# A minibinder on the helical face of a RelE/ParE toxin

The binder covered a largely helical surface, where a tryptophan lay between a hydrophobic patch and several basic side chains. This surface belonged to a type II toxin-antitoxin system RelE/ParE family toxin from a candidate division KSB1 bacterium.

Target sequence: MKTSSAKRQIEKTRAFSKDIKKLPREVATAGWKAVLRLQDDIYAPQLNLRKLEGYDDVWRLVVKKDYRLVYSFDGNNIYLLRFAHRKDIYRLDIPLK

Starting minibinder, 88 residues: NKELEGMSPEDRKKFLAKIMIQSLAAGAFAGYNLAKIGISKSTVAKNVDALDSGDYKTIEAFVNSLSSSQLKVIERFAKGDYSDDDDQ

The predicted pose of the binder on its target:
């Protein structure tokens, strides 16, 4: 099966970029580490990954217990969609690319 | 700065080192190419792990290795300025 041995590229939506500016520095740092881990292993079990119901192939991971990073991916890219506190994240519009 | 009140000099050093390392991670996350200032993502990730584990020998060695030009970029990141405008 052809799978690129090169790591996936990271693409950030404008919404995601605005989201990270609002987050505590420590949370943003932990989110960055989580994304590096996704590049190494898109199914890394330590990230508490969940596929979101109601979307076509949209996922979330947990950062610092109470924060959620929402993303999608294909063979070449990881698309960072939203990043917010769990109380807020599911009210947000999830931009699809 | 409220976080610095009541800290010993040693605790203040550790707090500032934490801010520097987290600022580098934030800059990388925002899309800044750390290689432009001679810092790799793996080096930053190693130091973030050192913060999590309390490995202050690693952190101190890293912070002491930073040049003045690297520190200027880190200071901008600490203020939330992650732009690619590396000094006029």

All structures and outcomes here were computational predictions, untested by experiment.

Binder helices 1 and 2 surrounded target W32, while acidic residues on helix 2 paired with target K33. Each variant made one edit to the reference, meaning the best design so far, initially the starting sequence.

## Around target W32 and K33

The edit F29->Y added a hydroxyl to a ring on binder helix 1 that nestled among target F16, A28, G31, W32, V35 and F83. The variant ranked far worse. No reliable pose emerged, perhaps because burying a hydroxyl in a hydrophobic pocket costs hydrogen bonds to water.

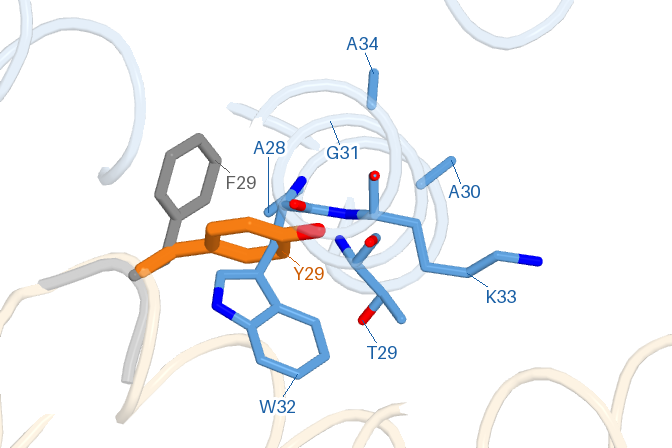
F29->Y overlaid on the reference pose near target A28, G31 and W32, with the old side chain gray, the new one orange and target residues blue. Each close-up shows one of several predicted models, with close polar atoms joined by dashes; the description keeps to bonds found in a majority of the models.

On binder helix 2, D49->E lengthened an acid that formed a salt bridge with target K33. The ranking hardly moved, and the reference stayed. Glutamate kept the bridge, although binder V48 lost contact with target K33, suggesting that charge mattered more than exact reach.

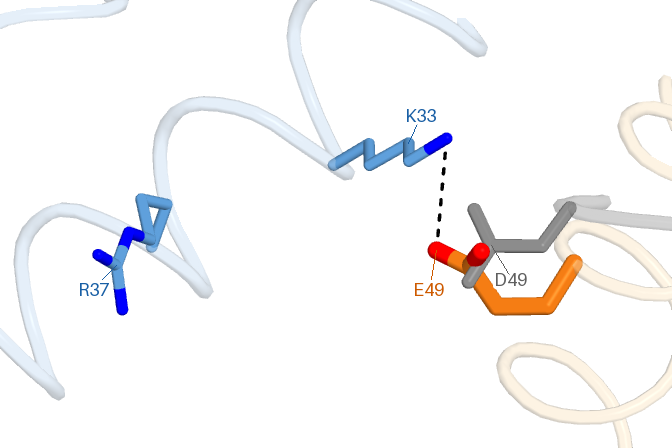
D49->E beside target K33 and R37.

Binder A25, on helix 1, rested against target T29 and W32 before A25->Y replaced its methyl with an aromatic side chain. The calculation strongly disfavored this variant. Its placement became uncertain, probably because tyrosine needed more room than the closely set helices allowed.

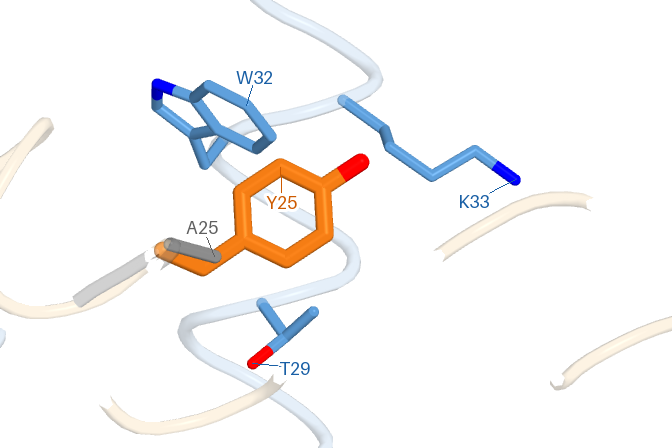
A25->Y overlaid on the reference pose near target T29, W32 and K33.

V44->A trimmed a side chain on binder helix 2 that leaned on target W32. The modelled interaction got much weaker. There was no dependable pose, and the missing methyl groups may have left a gap beside the indole ring.

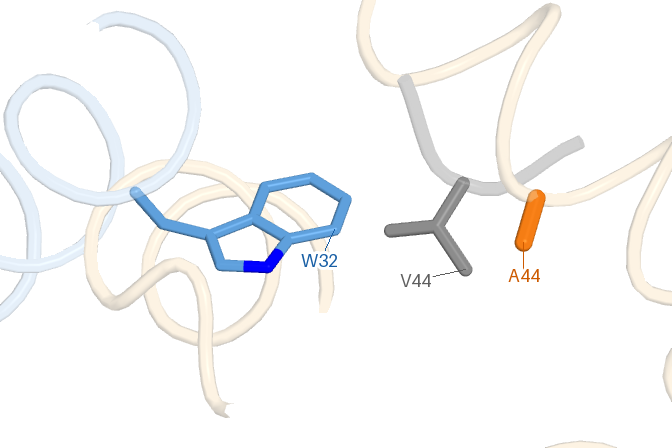
V44->A superimposed on the reference pose beside target W32.

With D49->L, the binder's salt-bridge partner for target K33 became a hydrophobic residue of similar shape. This ranked far worse, with no convincing bound arrangement. Read alongside the tolerated glutamate, it pointed to a need for negative charge here.

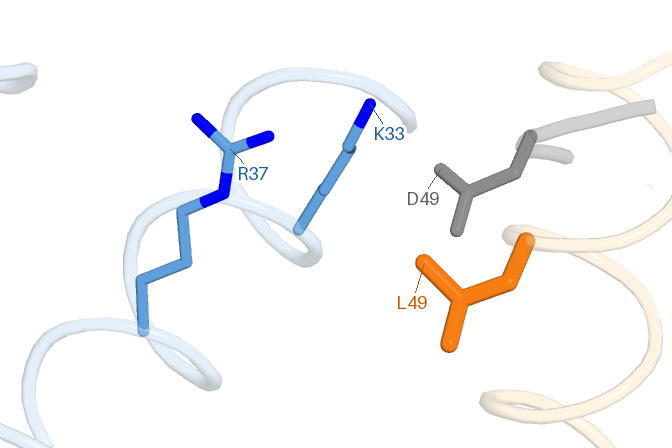
D49->L with target K33 and R37.

## Across the face, from target R25 to K12

Q22->V put a short, branched residue on binder helix 1, where glutamine had lain along target R25 and T29. It was heavily disfavored by the calculation, and the pose was unresolved. Valine may have lacked the reach or polarity for this site, and it generally suits helices less well.

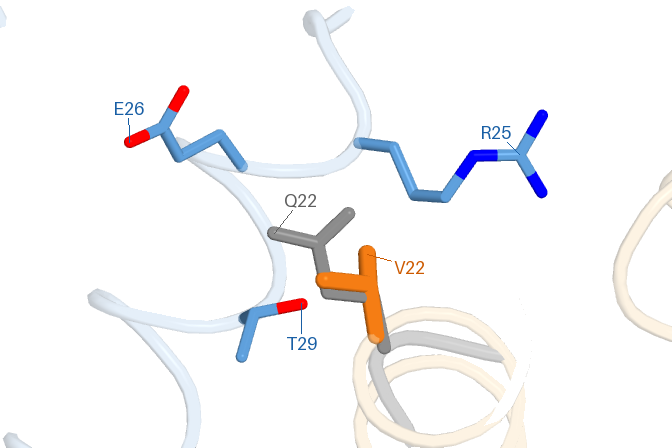
Q22->V overlaid on the reference pose near target R25, E26 and T29.

In a binder loop, G31->A added a methyl to a residue that only grazed target K12. The variant ranked far worse and could not be placed reliably. So faint a contact did not explain the loss; the loop possibly needed backbone angles that only glycine readily adopts.

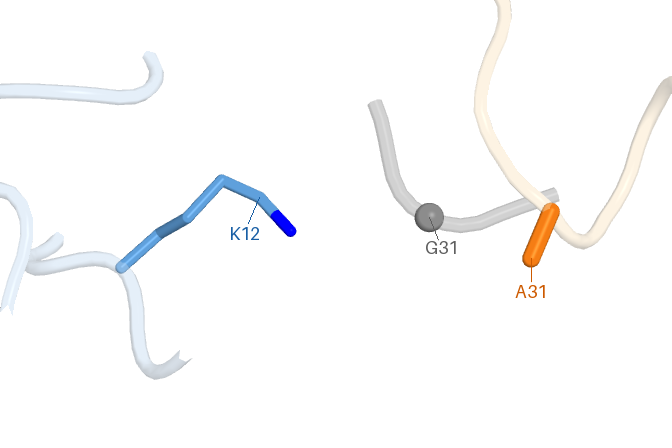
Binder G31->A laid onto the reference pose beside target K12.

V44->Y exchanged the binder valine touching target W32 for a large aromatic residue. The modelled interaction weakened sharply, leaving no trustworthy pose. Since alanine had also fared badly, the site seemed to require a side chain close to valine in size.

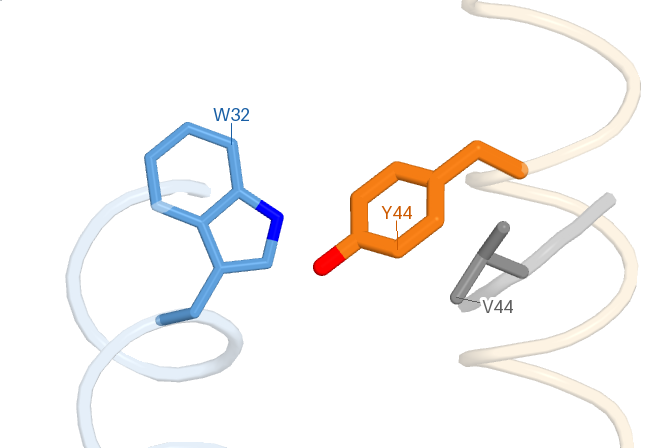
V44->Y next to target W32.

Q22->K placed a positive charge where binder glutamine had met target R25 and T29. The calculation strongly disfavored it and settled on no clear complex. Repulsion from the arginine was plausible, but the valine result suggested a broader preference for glutamine's combination of length and neutral polarity.

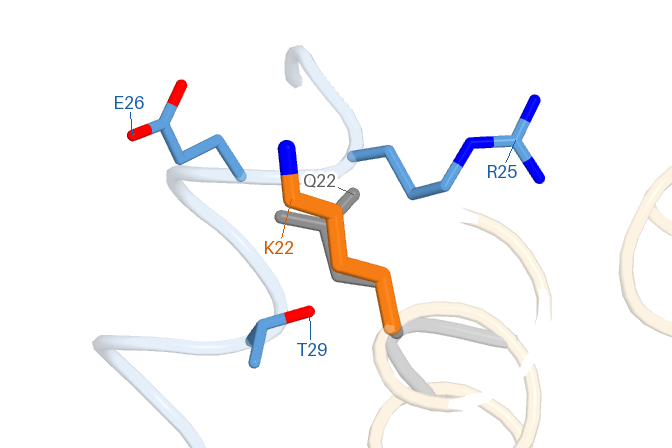
Q22->K superimposed on the reference pose near target R25, E26 and T29.

On binder helix 1, S23->A removed the hydroxyl from a serine hydrogen-bonded to target R25. The variant ranked about level with the reference and was not carried forward. Alanine only brushed the arginine, so the bond probably contributed little, as often happens where water competes.

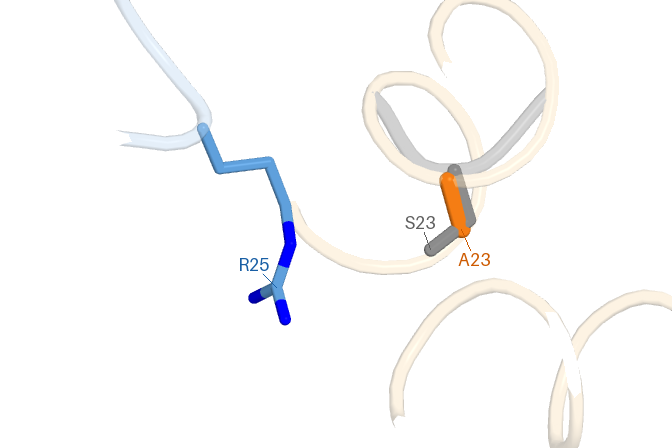
S23->A beside target R25.

## Helix 1 against the hydrophobic patch

A25->I introduced branched aliphatic bulk where binder alanine adjoined target T29 and W32. A much weaker modelled interaction followed, without a credible pose. Isoleucine and tyrosine differ chemically but are both larger than alanine, making crowding the likeliest shared cause.

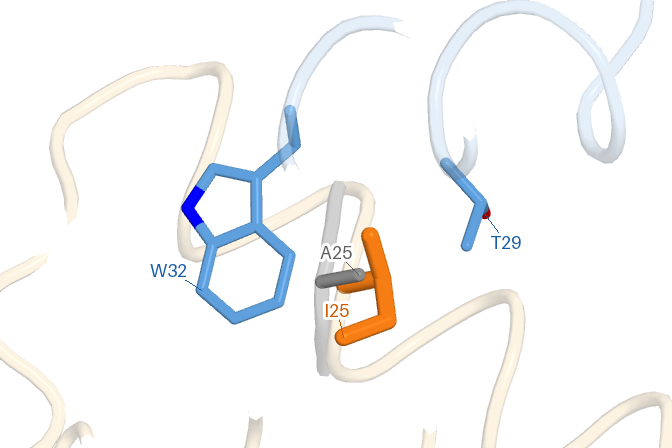
A25->I overlaid on the reference pose near target T29 and W32.

F29->W enlarged the binder ring seated in the pocket that included target F16, V35 and F83. It ranked far worse, and its binding geometry was uncertain. With tyrosine also disfavored, the pocket appeared closely matched to phenylalanine, tolerating little added bulk or polarity.

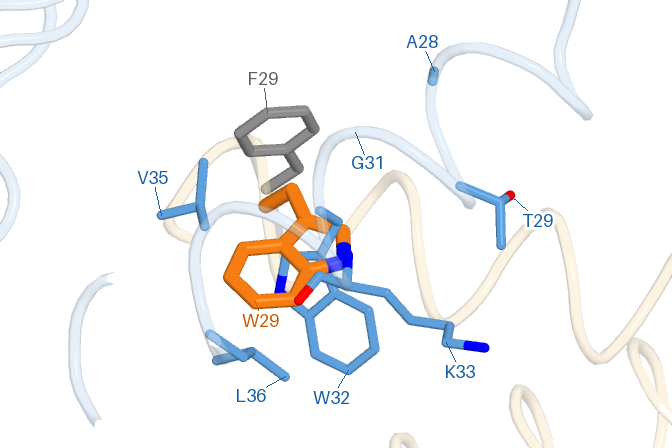
F29->W laid onto the reference pose among target A28, G31, W32 and V35.

## The interface rim and its surroundings

M20->K gave a charge to a position on binder helix 1 that had no consistent target contact. The variant ranked far better and became the reference. Lysine made no lasting contact either, so the interface did not explain the gain; an effect on the binder's own fold was one possibility.

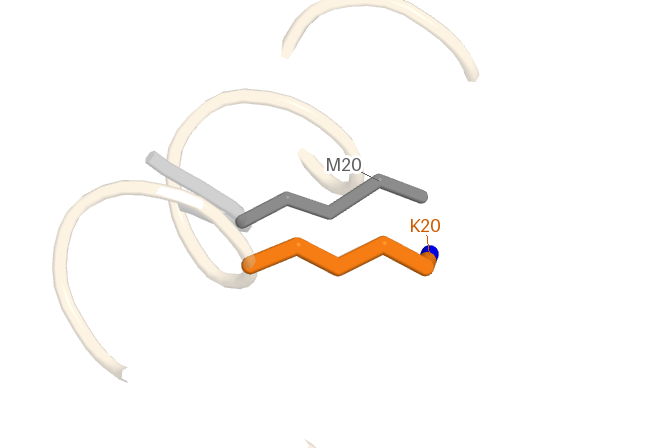
M20->K on the binder, with no target residue near enough to draw.

On binder helix 2, K41->R kept the charge of a lysine lying against target W32. The calculation disfavored the edit relative to the new reference. Arginine still touched the tryptophan, but binder V48 lost contact with target K33, hinting that the broader side chain shifted the helix's packing.

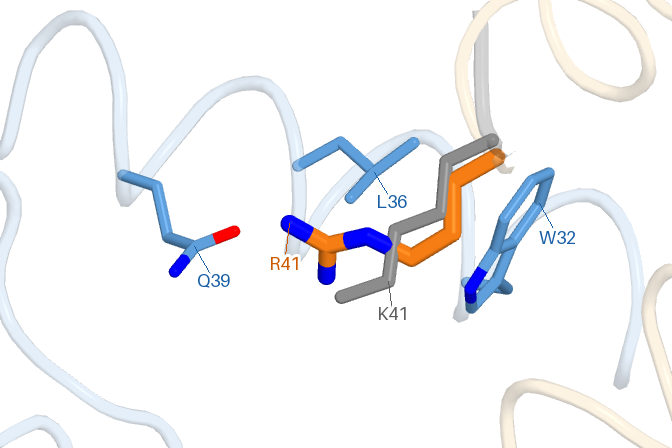
K41->R with target W32, L36 and Q39.

N33->D turned an amide into an acid at a binder loop position lacking any persistent target contact. This variant was favored by the calculation and became the reference, retaining binder K20. Aspartate also found no regular partner on the target, leaving the improvement unexplained by contacts.

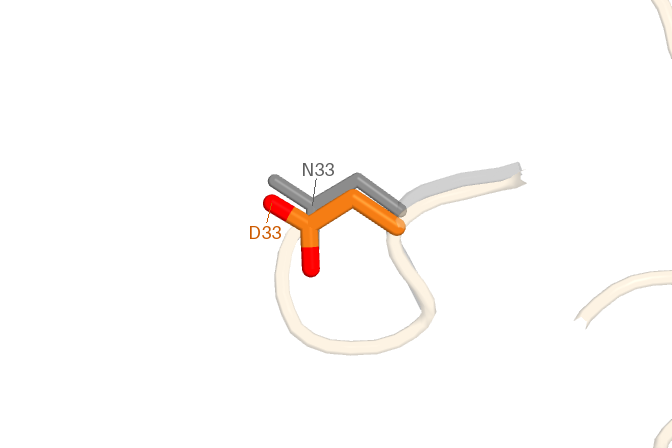
N33->D on the binder, with no target residue within drawing range.

A30->M extended a residue on binder helix 1 that only skimmed target K12. The modelled interaction got stronger, and the edit joined binder K20 and D33 in the reference. Methionine settled against target I20, probably extending the hydrophobic contact beside binder F29.

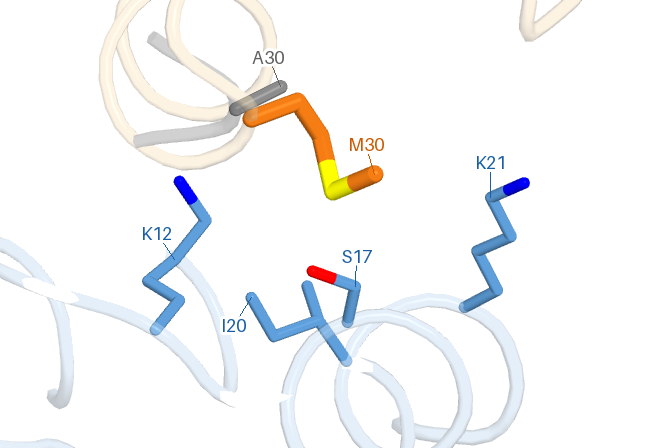
Binder A30->M near target K12, S17, I20 and K21.

M30->Y replaced that binder methionine, which touched target I20, with a phenolic side chain. It ranked worse, so methionine stayed. Tyrosine contacted target I20 and K21 and hydrogen-bonded to the backbone of target S17. The added contacts did not explain the decline, though a rigid ring may have fitted less comfortably than a flexible chain.

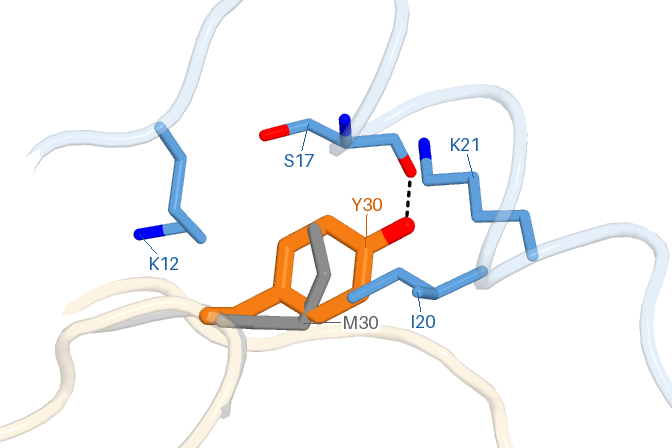
M30->Y near target K12, S17, I20 and K21.

## Helix 2 beside the tryptophan

A45->P placed proline in binder helix 2, where alanine sat against target W32. The variant ranked far worse and had no well-defined pose. Proline lacks the backbone amide hydrogen used in helical hydrogen bonds, so it may have distorted this segment.

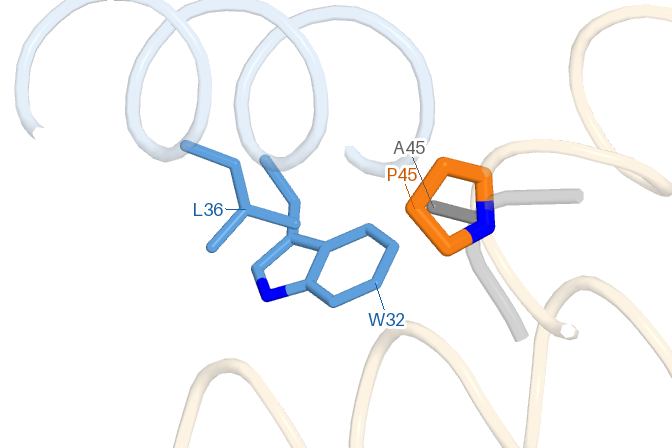
A45->P beside target W32 and L36.

## The whole interface

The best design carried M20->K/A30->M/N33->D. It ranked far better than the start, and its interface was predicted with confidence.

Final sequence: NKELEGMSPEDRKKFLAKIKIQSLAAGAFMGYDLAKIGISKSTVAKNVDALDSGDYKTIEAFVNSLSSSQLKVIERFAKGDYSDDDDQ

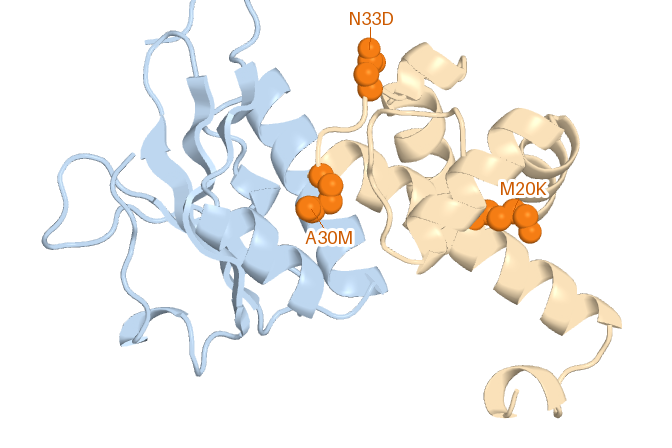
The final complex, with the target pale blue, the binder pale orange and side chains differing from the start as orange spheres.

The predictions favored a close fit around target W32: phenylalanine at binder position 29 in the adjacent pocket, alanine at 25 and 45, valine at 44, and lysine over arginine at 41. Around this core, they favored glutamine at binder position 22 against target R25 and T29, an acid at 49 for target K33, and flexible, hydrophobic methionine at 30 for target I20. Binder A28, V48 and A78 also made contacts but were never edited.

Outside the main contacts, the predictions preferred binder K20, G31 and D33, while the serine at 23 appeared dispensable. The binder changes they argued against were larger or more polar rings at 29, bulk at 25, resizing at 44, valine or lysine at 22, a hydrophobic replacement for the acid at 49, tyrosine at 30, alanine at 31 and proline at 45.